# Antibody Fv variants against a molybdopterin synthase sulfur carrier subunit

The target is the molybdopterin synthase sulfur carrier subunit from Ectothiorhodospiraceae.

Target sequence: MELELHGVLSEAAGRERMELGVAPGERVADVLERLGAEVPELVPHLARVACAVGDTLVPRATVLEGNERLALLPPVSGG

Starting Fv, with heavy (HC) and light (LC) chains each numbered sequentially: VH: EVQLVQSGAEVKKPGSSVKVSCKASGYTFINYDISWVRQAPGQGLEWMGEILLLYNVAYYAQKFQGRVTITADESTSTAYMELSSLRSEDTAVYYCARVDPKTTSFDYWGQGTLVTVSS VL: NFMLTQPHSVSESPGKTVTISCTRSSGSIGLNSVQWYQQRPGSAPTTVIYRYDQRPSGVPDRFSGSIDSSSNSASLTISGLKTEDEADYYCQSEDYALGITVFGGGTKLTVL

Folding the sequences together gives this model.
């Protein structure tokens, strides 16, 4: 699954995109938990990001198939 | 000066709904999130949910999922919390608070709105 | 979900030091920032500590915060206690994966 990191998230991670192996039935929240474990620099921001699958904002309880494009959007634009 | 000014106290009957407003001033409204926190008489603080104003997306505590709706009107810099199917246990002071994304703290609080649910 | 557990009450004499604990039931205390709030009777809470150990401007340096990974807890320490410190104190933290916030049950500090 492709993960897009926007704004301060890309700055904290040092990249705008990354790949994560995601099994069918995992939720967006499970992906965020693993992301925070793998890239601790993101953790201060993750509680307050908006999550989008494709172009649609989704809840963190959303169940994934594992082939989606997930975008993480920080609460403060450009700031 | 940053201010959050809430609507006035309300008395409600069980089974009805309440909508509390929180008007923000003194800052760029969409740059911060707004959380809603309640406090029953003699009890502690209880987080209800928050709205990410930049994206107009709300997150809710599981306890309130399905009964609470948090919205905002950017044109008036006002956030709203609506709680439905009211019970006597919902009697509390309801606060809005601004969340600073850099410090993760609730840095400015409204004055609180007393909602009394009685038959 | 997780819980933050605080003692119900603590008391101490003016000029002494008190420590208020905040124990996290699941997930690491060190991975999700901890804030502390003071609430005086009839008032909204105010921040005294954010991100474990940082003081907002205007908060006296006799307020300090710390964490202990082995007990999965945070602590608020108030030295040189004053009668004006008599208040309720709440810790607060997050679950960054679920995007939720939790407050501790609160601690009533009495200054004798």
């Amino acid at each position: 699954m492709e993960l897009e990191l926007h704004g301060v998230l890309s700055e904290a991670a040092g990249r705008e995109r990354m790949e994560l192996g995601v099994a069918p039935g995992e939720r967006v929240a499970d992906v965020l938990e693993r992301l925070g474990a793998e890239v601790p620099e993101l953790v201060p921001h993750l509680a307050r990001v908006a999550c989008a699958v494709g172009d649609t904002l989704v809840p963190r309880a959303t169940v994934l198939e594992g082939n989606e494009r997930l975008a993480l959007l920080p609460p403060v634009s450009g700031g | 000066e940053v201010q959050l000014v809430q609507s006035g106290a309300e008395v409600k009957k069980p089974g009805s709904s309440v909508k509390v407003s929180c008007k923000a001033s003194g800052y760029t409204f969409i740059n911060y999130d707004i959380s809603w926190v309640r406090q029953a008489p003699g009890q502690g603080l209880e987080w209800m949910g928050e709205i990410l104003l930049l994206y107009n997306v709300a997150y809710y505590a599981q306890k309130f999922q399905g009964r609470v709706t948090i919205t905002a009107d950017e044109s008036t810099s006002t956030a709203y919390m609506e709680l439905s199917s009211l019970r006597s246990e919902d009697t509390a002071v309801y606060y809005c608070a601004r969340v600073d994304p850099k410090t993760t703290s609730f840095d400015y609080w409204g004055q609180g709105t007393l909602v009394t649910v009685s038959s | 979900n997780f819980m933050l557990t605080q003692p119900h009450s603590v008391s101490e004499s003016p000029g002494k030091t008190v420590t208020i604990s905040c124990t996290r039931s699941s997930g690491s205390i060190g991975l999700n920032s901890v804030q502390w709030y003071q609430q005086r009777p009839g008032s909204a809470p105010t921040t005294v500590i954010y991100r474990y150990d940082q003081r907002p401007s205007g908060v006296p340096d006799r307020f300090s915060g710390s964490i202990d990974s082995s007990s999965n807890s945070a602590s608020l320490t108030i030295s040189g206690l004053k009668t004006e410190d008599e208040a309720d104190y709440y810790c607060q933290s997050e679950d960054y994966a679920l995007g939720i916030t939790v407050f501790g049950g609160g601690t009533k500090l009495t200054v004798l």

All structures and binding effects here are model predictions, and experiments might show otherwise.

## HC Glu50Arg, Leu52Phe and Pro101His

HC Glu50Arg, Leu52Phe and Pro101His are together predicted to be strongly unfavorable for binding. In the starting CDR-H2, HC Glu50 forms a salt bridge with target Arg48 and HC Leu52 rests against target Ala50, while HC Pro101 in CDR-H3 grazes target Pro75 and Val76. The candidate cannot be placed reliably and is dropped. Repulsion between the new arginine and target Arg48 is one possible cause.

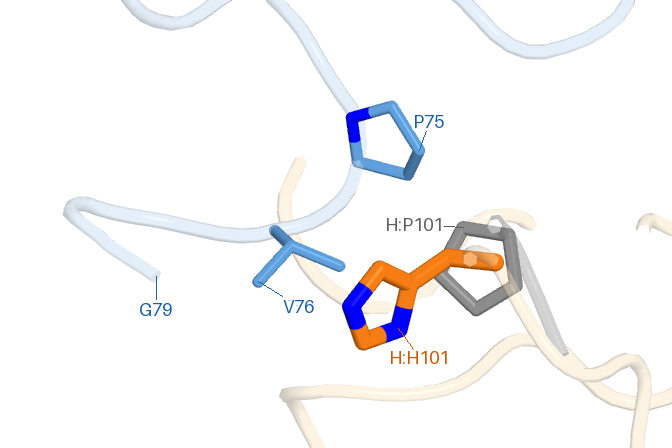
HC Pro101His overlaid on the earlier pose near target Pro75, Val76 and Gly79, with the old side chain gray, the new one orange and target residues blue. Here and below, any dashes link polar atoms that lie close in one sampled model; the text counts only contacts that most of the models share.

## HC Ile30Thr

For HC Ile30Thr, computed binding to the target is essentially unaltered. This CDR-H1 position only brushes target Pro75, whether its side chain is hydrophobic or polar. A salt bridge appears between HC Asp33 and target Arg48 without evident benefit, and the starting design remains the current lead.

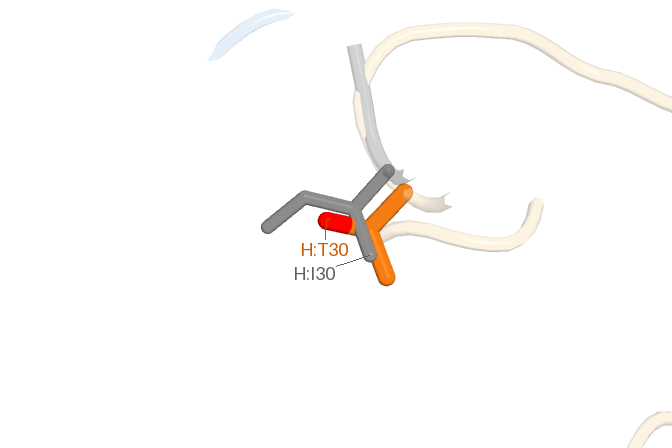
HC Ile30Thr, with no target residue near enough to be drawn.

## HC Leu54Val and Phe106Asp; LC Tyr96Asn

After HC Leu54Val, HC Phe106Asp and LC Tyr96Asn, the modelled interface is plausibly as stable as before. In CDR-L3, LC Tyr96 lies against target Glu33, Gly36, Val43, Leu46 and Ala47, a largely helical patch. Asparagine retains only the Leu46 packing but hydrogen-bonds to the target backbone at Val43 and Ala47, which may compensate. The shorter HC Val54 keeps target Val76 while losing Pro75 and Ser77, and HC Asp106 has no stable target contact. None of the changes is kept.

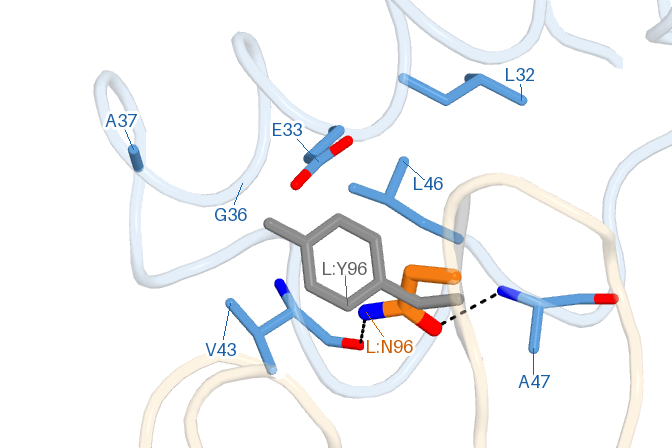
LC Tyr96Asn among target Glu33, Gly36, Val43, Leu46 and Ala47.

## HC Glu50Gln; LC Asp95Val and Tyr96Gln

When HC Glu50Gln, LC Asp95Val and LC Tyr96Gln are introduced into the current lead, predicted binding declines sharply. Glutamine lacks the charge that pairs HC Glu50 with target Arg48, and the aromatic ring of LC Tyr96 disappears too. LC Asp95 has no persistent contact to lose. No dependable pose emerges to separate these effects, and the candidate is discarded.

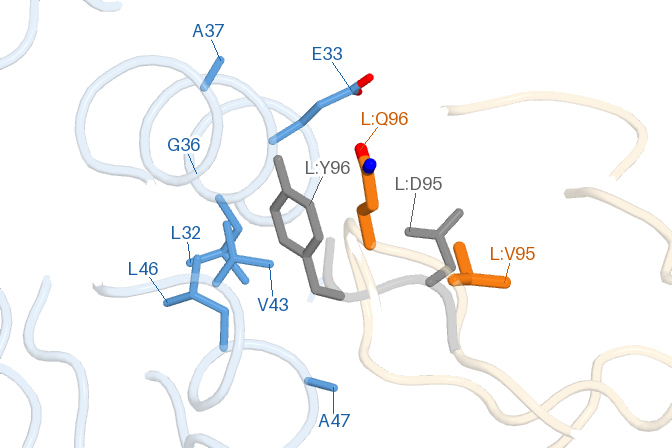
LC Tyr96Gln and Asp95Val overlaid on the earlier pose near target Glu33, Val43, Leu46 and Ala47.

## HC Asn31Met, Glu50Gln and Leu52Trp

HC Asn31Met, Glu50Gln and Leu52Trp probably leave the Fv binding much less tightly, according to the prediction. HC Asn31 in CDR-H1 only skims target Val76, so the CDR-H2 changes are likelier causes: one removes a charge partner of target Arg48, and the other may crowd target Ala50 with a bulky indole. The new arrangement is uncertain, and the current lead stands.

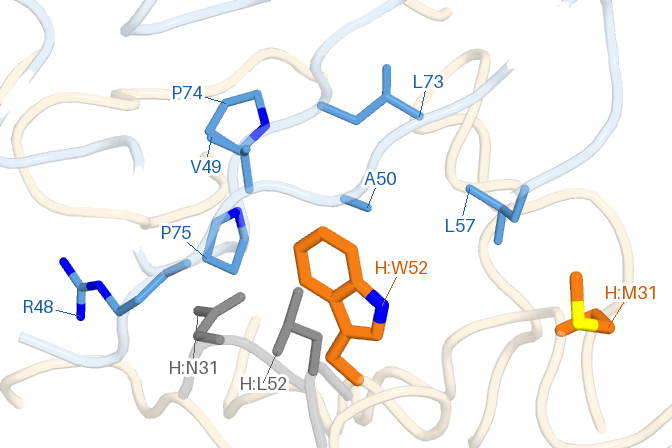
HC Leu52Trp and Asn31Met with target Arg48, Ala50, Leu57 and Leu73 to Pro75.

## HC Thr104Gln; LC Glu94Phe and Leu98Tyr

The predicted effect of HC Thr104Gln with LC Glu94Phe and Leu98Tyr is unfavorable. HC Gln104 in CDR-H3 gains a hydrogen bond to the backbone of target Pro44, and LC Tyr98 in CDR-L3 gains one to target Arg27. LC Phe94 lies against target Ala47 and Arg48 but cannot reproduce the glutamate's salt bridge to Arg48. That loss may outweigh the added contacts, and the changes are not retained.

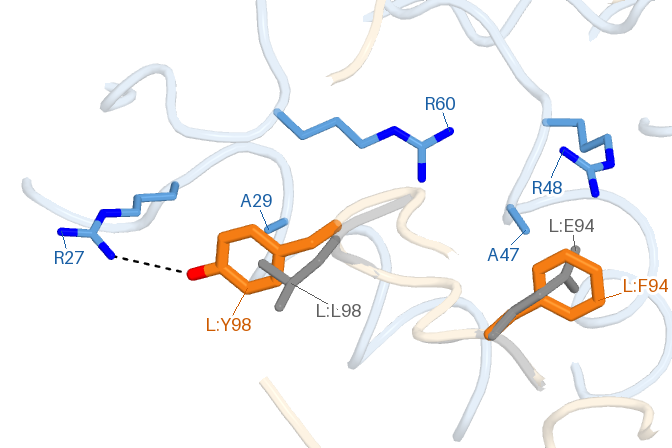
LC Glu94Phe and Leu98Tyr with target Arg27, Ala29, Ala47, Arg48 and Arg60.

## HC Asp33Met and Glu50Gln

Much weaker binding is computed for HC Asp33Met with Glu50Gln. Both remove negative charge near target Arg48, which HC Asp33 in CDR-H1 touches lightly and HC Glu50 holds by a salt bridge. The candidate has no reliable pose and is set aside. Every replacement of HC Glu50 so far accompanies a large loss, suggesting that its charge matters.

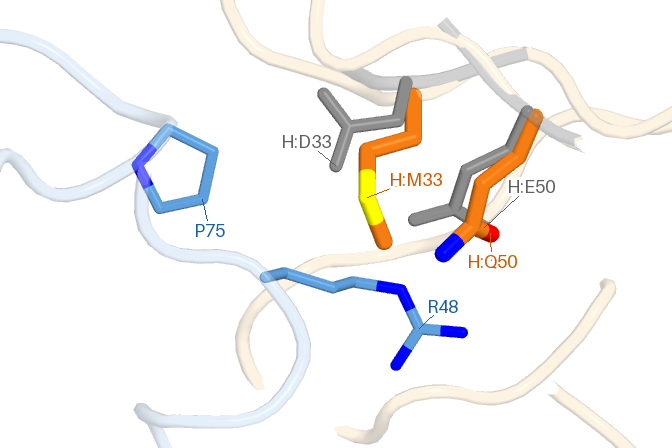
HC Asp33Met and Glu50Gln overlaid on the earlier pose beside target Arg48 and Pro75.

## HC Leu52Arg; LC Glu94Asp

The modelled interface after HC Leu52Arg and LC Glu94Asp is plausibly far less stable. Arginine replaces a nonpolar contact with target Ala50 and brings positive charge near target Arg48. Aspartate preserves the charge of LC Glu94 but shortens its reach toward that arginine. Either could be responsible, since the candidate has no well-defined placement, and neither is kept.

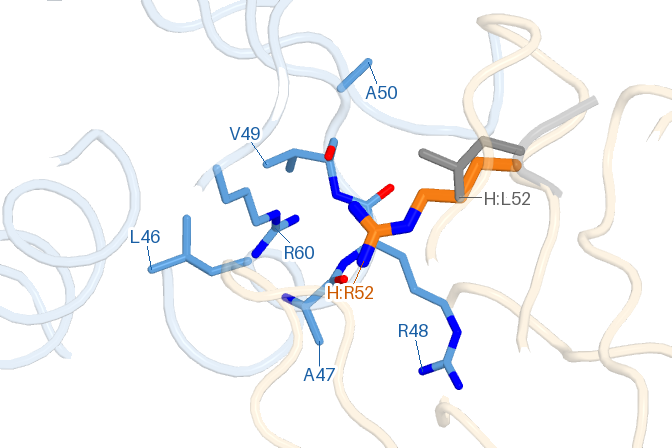
HC Leu52Arg overlaid on the earlier pose near target Leu46 to Ala50 and Arg60.

## LC Leu31Lys

When LC Leu31Lys enters the current lead, predicted binding improves. This CDR-L1 residue makes only glancing contact with target Val43 both before and after, so the contacts do not explain the gain. The candidate becomes the current lead.

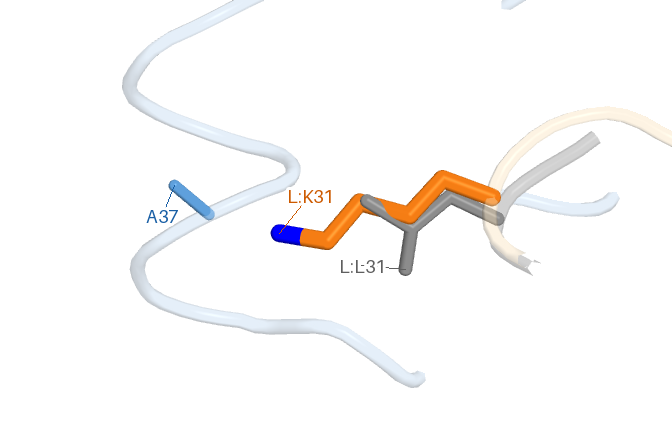
LC Leu31Lys beside target Ala37.

## LC Tyr96Arg, Leu98Ile and Gly99Arg

LC Tyr96Arg, Leu98Ile and Gly99Arg probably leave the Fv binding far less tightly, as modelled. LC Leu98 and Gly99 contact the target only marginally, whereas LC Tyr96 packs broadly. Although the new geometry is unresolved, adding arginines to CDR-L3 near target Arg48 and Arg60 could cause repulsion on top of losing the ring. The current lead is unchanged.

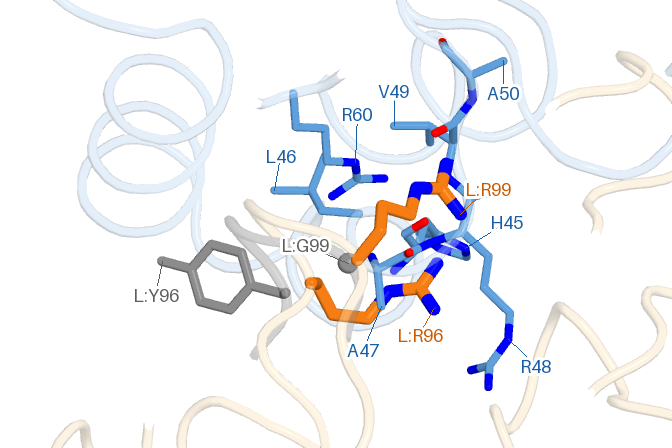
LC Tyr96Arg and Gly99Arg overlaid on the earlier pose near target Leu46, Ala47, Arg48 and Arg60.

## HC Tyr59Gln and Pro101Leu; LC Gly30Asn

HC Tyr59Gln, HC Pro101Leu and LC Gly30Asn are jointly predicted to be favorable. HC Leu101 packs against target Pro75, which the proline only grazes. In CDR-H2, HC Gln59 gives up the tyrosine's hydrogen bonds to target Arg60 and the Val49 backbone, while LC position 30 still has no lasting contact. The added hydrophobic packing is a reasonable explanation, although it is not tested alone. All three changes pass into the current lead.

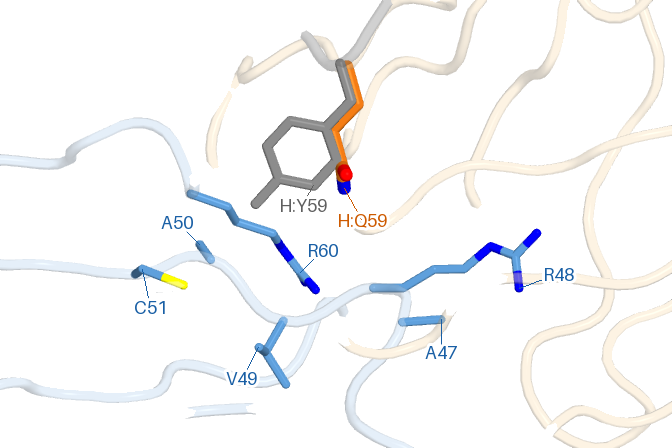
HC Tyr59Gln with target Ala47, Arg48, Val49 and Arg60.

## HC Gln59Glu; LC Thr101Glu

Computed binding is about the same with HC Gln59Glu and LC Thr101Glu. LC Glu101 in CDR-L3 forms a salt bridge with target Arg48, but HC Leu52 loses its packing there, and HC Glu59 only brushes target Pro59 and Arg60. Another acid may add little around an arginine that already has acidic partners. Neither change is adopted.

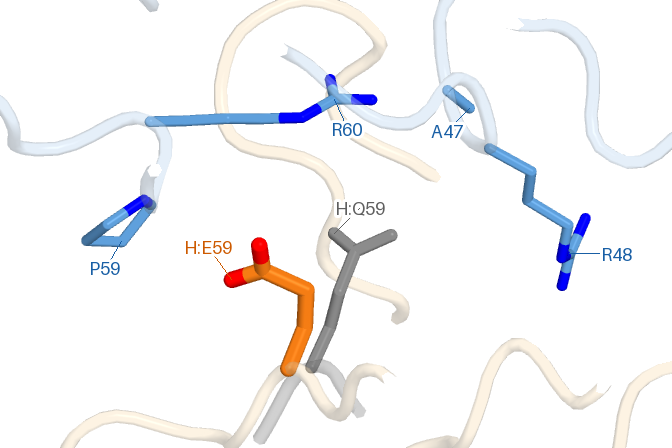
HC Gln59Glu with target Ala47, Arg48, Pro59 and Arg60.

## LC Glu94Asp and Tyr96Ser

After LC Glu94Asp and Tyr96Ser, the predicted interface is plausibly much less stable. LC Asp94 still forms a salt bridge with target Arg48. LC Ser96 keeps target Leu46 and hydrogen-bonds to the Val43 backbone, but abandons most of the tyrosine's packing. Because asparagine loses similar packing in a tolerated candidate, ring loss alone seems insufficient. Serine may compensate less well, or the shorter acid may carry a cost. The candidate is dropped.

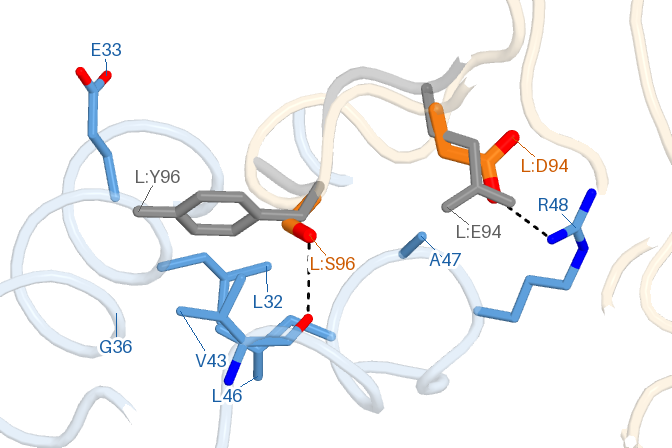
LC Tyr96Ser and Glu94Asp with target Glu33, Val43, Leu46, Ala47 and Arg48.

## HC Leu52Ile, Tyr55Ile and Leu101Asp

With HC Leu52Ile, Tyr55Ile and Leu101Asp in the current lead, predicted binding declines steeply. In CDR-H2, HC Tyr55 spans target Ala50, Leu73 and Pro74 and hydrogen-bonds to the Pro74 backbone; isoleucine reaches only Ala50. HC Ile52 loses contact with the target, HC Asp101 forfeits the packing against target Pro75, and the salt bridge from HC Glu50 to target Arg48 breaks. The losses cannot be assigned to one change, and none is kept.

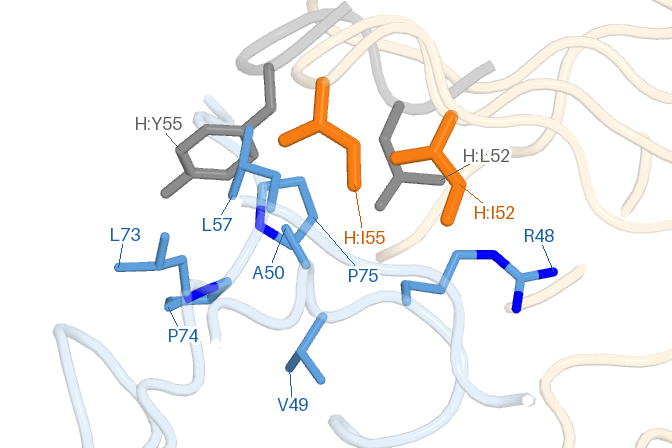
HC Tyr55Ile and Leu52Ile with target Arg48, Ala50, Leu73 and Pro74.

## HC Val57Phe

In the prediction, HC Val57Phe probably leaves the Fv binding just as tightly. Valine at this CDR-H2 position scarcely reaches target Leu57, whereas phenylalanine covers the target loop at Leu57, Val58 and Pro59. HC Gln59 also gains a hydrogen bond to target Arg60. However, target Arg48 loses its salt bridge with HC Asp33 and its packing with HC Leu52, perhaps cancelling the gains. The current lead stands.

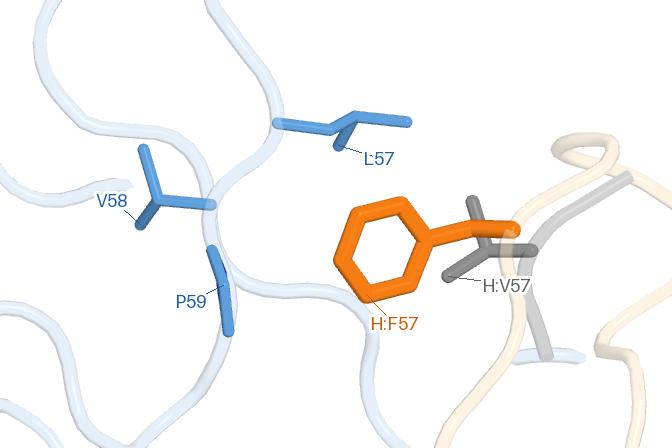
HC Val57Phe beside target Leu57, Val58 and Pro59.

## HC Val57Phe and Thr104Pro

The pairing of HC Val57Phe with Thr104Pro is predicted to be favorable. HC Phe57 and Gln59 make the same new contacts, this time without the losses at target Arg48. HC Pro104, like the threonine, hardly touches the target. Since phenylalanine alone is neutral, proline appears to make the difference, possibly by restraining CDR-H3. Both changes join the current lead.

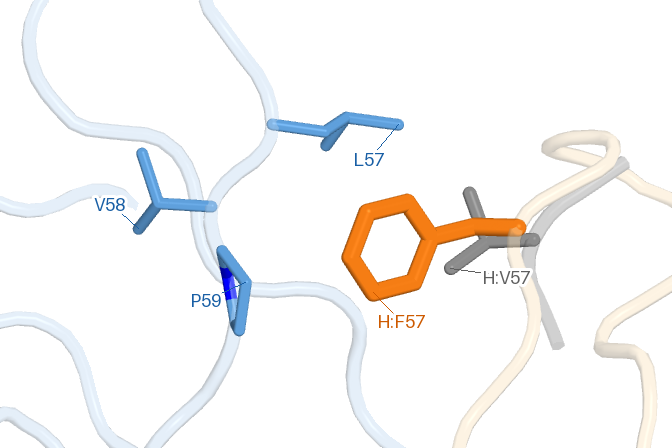
HC Val57Phe in this candidate, with target Leu57, Val58 and Pro59.

## HC Phe106Asp; LC Tyr96Leu and Leu98Tyr

Far weaker binding is computed for HC Phe106Asp with LC Tyr96Leu and Leu98Tyr. LC Leu96 contacts target Leu32, Val43 and Leu46 but lacks the tyrosine's hydrogen bond to the Glu33 backbone. LC Tyr98 adds packing at target Ala29, Arg60 and Ala61. Meanwhile, target Arg48 loses its faint contact with HC Phe106 and its salt bridge with HC Asp33. HC Phe106Asp also occurs in an earlier neutral candidate, which tentatively implicates the LC changes. The candidate is discarded.

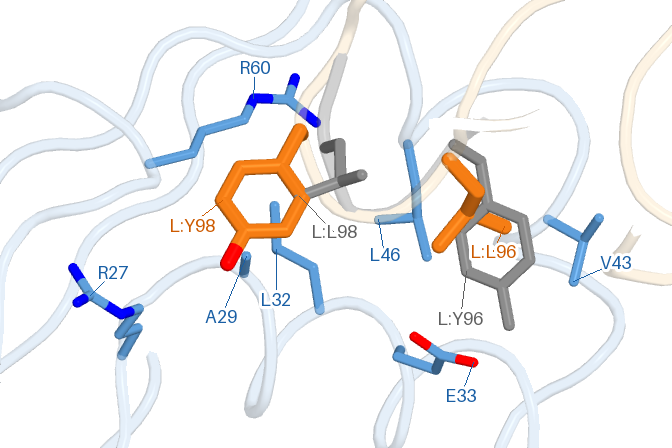
LC Tyr96Leu and Leu98Tyr with target Ala29, Leu32, Glu33, Val43, Leu46 and Arg60.

## HC Gln59Tyr and Pro104Asp; LC Lys31Leu

The modelled interface after HC Gln59Tyr, HC Pro104Asp and LC Lys31Leu is plausibly as stable as before. HC Tyr59 recovers its hydrogen bond to the backbone of target Val49, HC Asp104 forms a salt bridge with target Arg48, and LC Leu31 rests against target Val43. These gains may be offset by giving up the proline and lysine, though the contacts do not show how. The changes are not adopted.

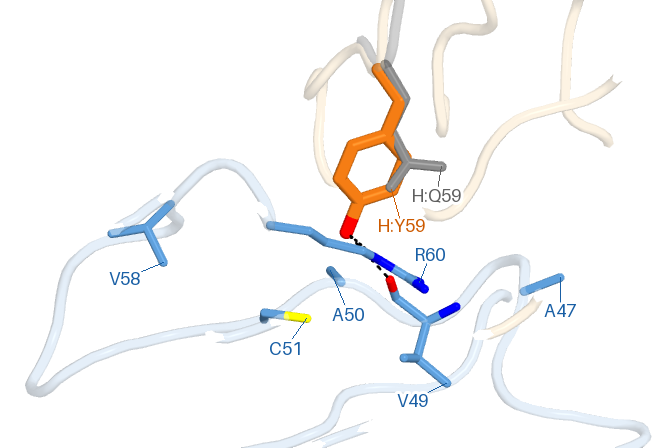
HC Gln59Tyr with target Ala47, Val49, Val58 and Arg60.

## Final design and the target's preferences

The best design carries HC Val57Phe, Tyr59Gln, Pro101Leu and Thr104Pro with LC Gly30Asn and Leu31Lys. Its predicted binding is far better than that of the starting Fv, and its interface is modelled with confidence.

Final sequence: VH: EVQLVQSGAEVKKPGSSVKVSCKASGYTFINYDISWVRQAPGQGLEWMGEILLLYNFAQYAQKFQGRVTITADESTSTAYMELSSLRSEDTAVYYCARVDLKTPSFDYWGQGTLVTVSS VL: NFMLTQPHSVSESPGKTVTISCTRSSGSINKNSVQWYQQRPGSAPTTVIYRYDQRPSGVPDRFSGSIDSSSNSASLTISGLKTEDEADYYCQSEDYALGITVFGGGTKLTVL

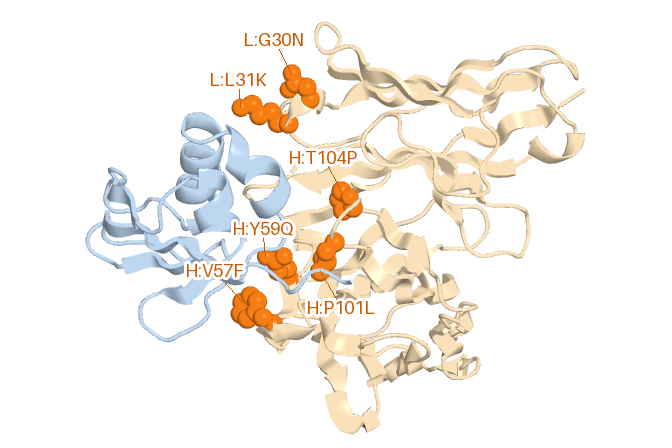
The final complex, with the target pale blue, the Fv pale orange and side chains that differ from the start as orange spheres.

The predictions favor acidic side chains around target Arg48, supplied by HC Asp33, HC Glu50 and LC Glu94, with aliphatic packing from HC Leu52 and Val99. Candidates adding further acidic partners show no net gain. They also favor nonpolar coverage of the neighboring target surface: HC Tyr55 over Ala50, Leu73 and Pro74, HC Leu101 against Pro75, and HC Phe57 over Leu57 to Pro59 when accompanied by HC Pro104.

Against the target's helical patch, LC position 96 appears best served by tyrosine, which combines broad packing with a hydrogen bond to the target backbone, although asparagine is tolerated in one combination. At the rim, lysine is favored over leucine at LC position 31, while HC position 59 accommodates either glutamine or tyrosine.

The predictions disfavor replacing HC Glu50, HC Leu52 or LC Glu94, and placing arginine near target Arg48 or Arg60. These cautions come from combined changes, so each position's share remains an inference.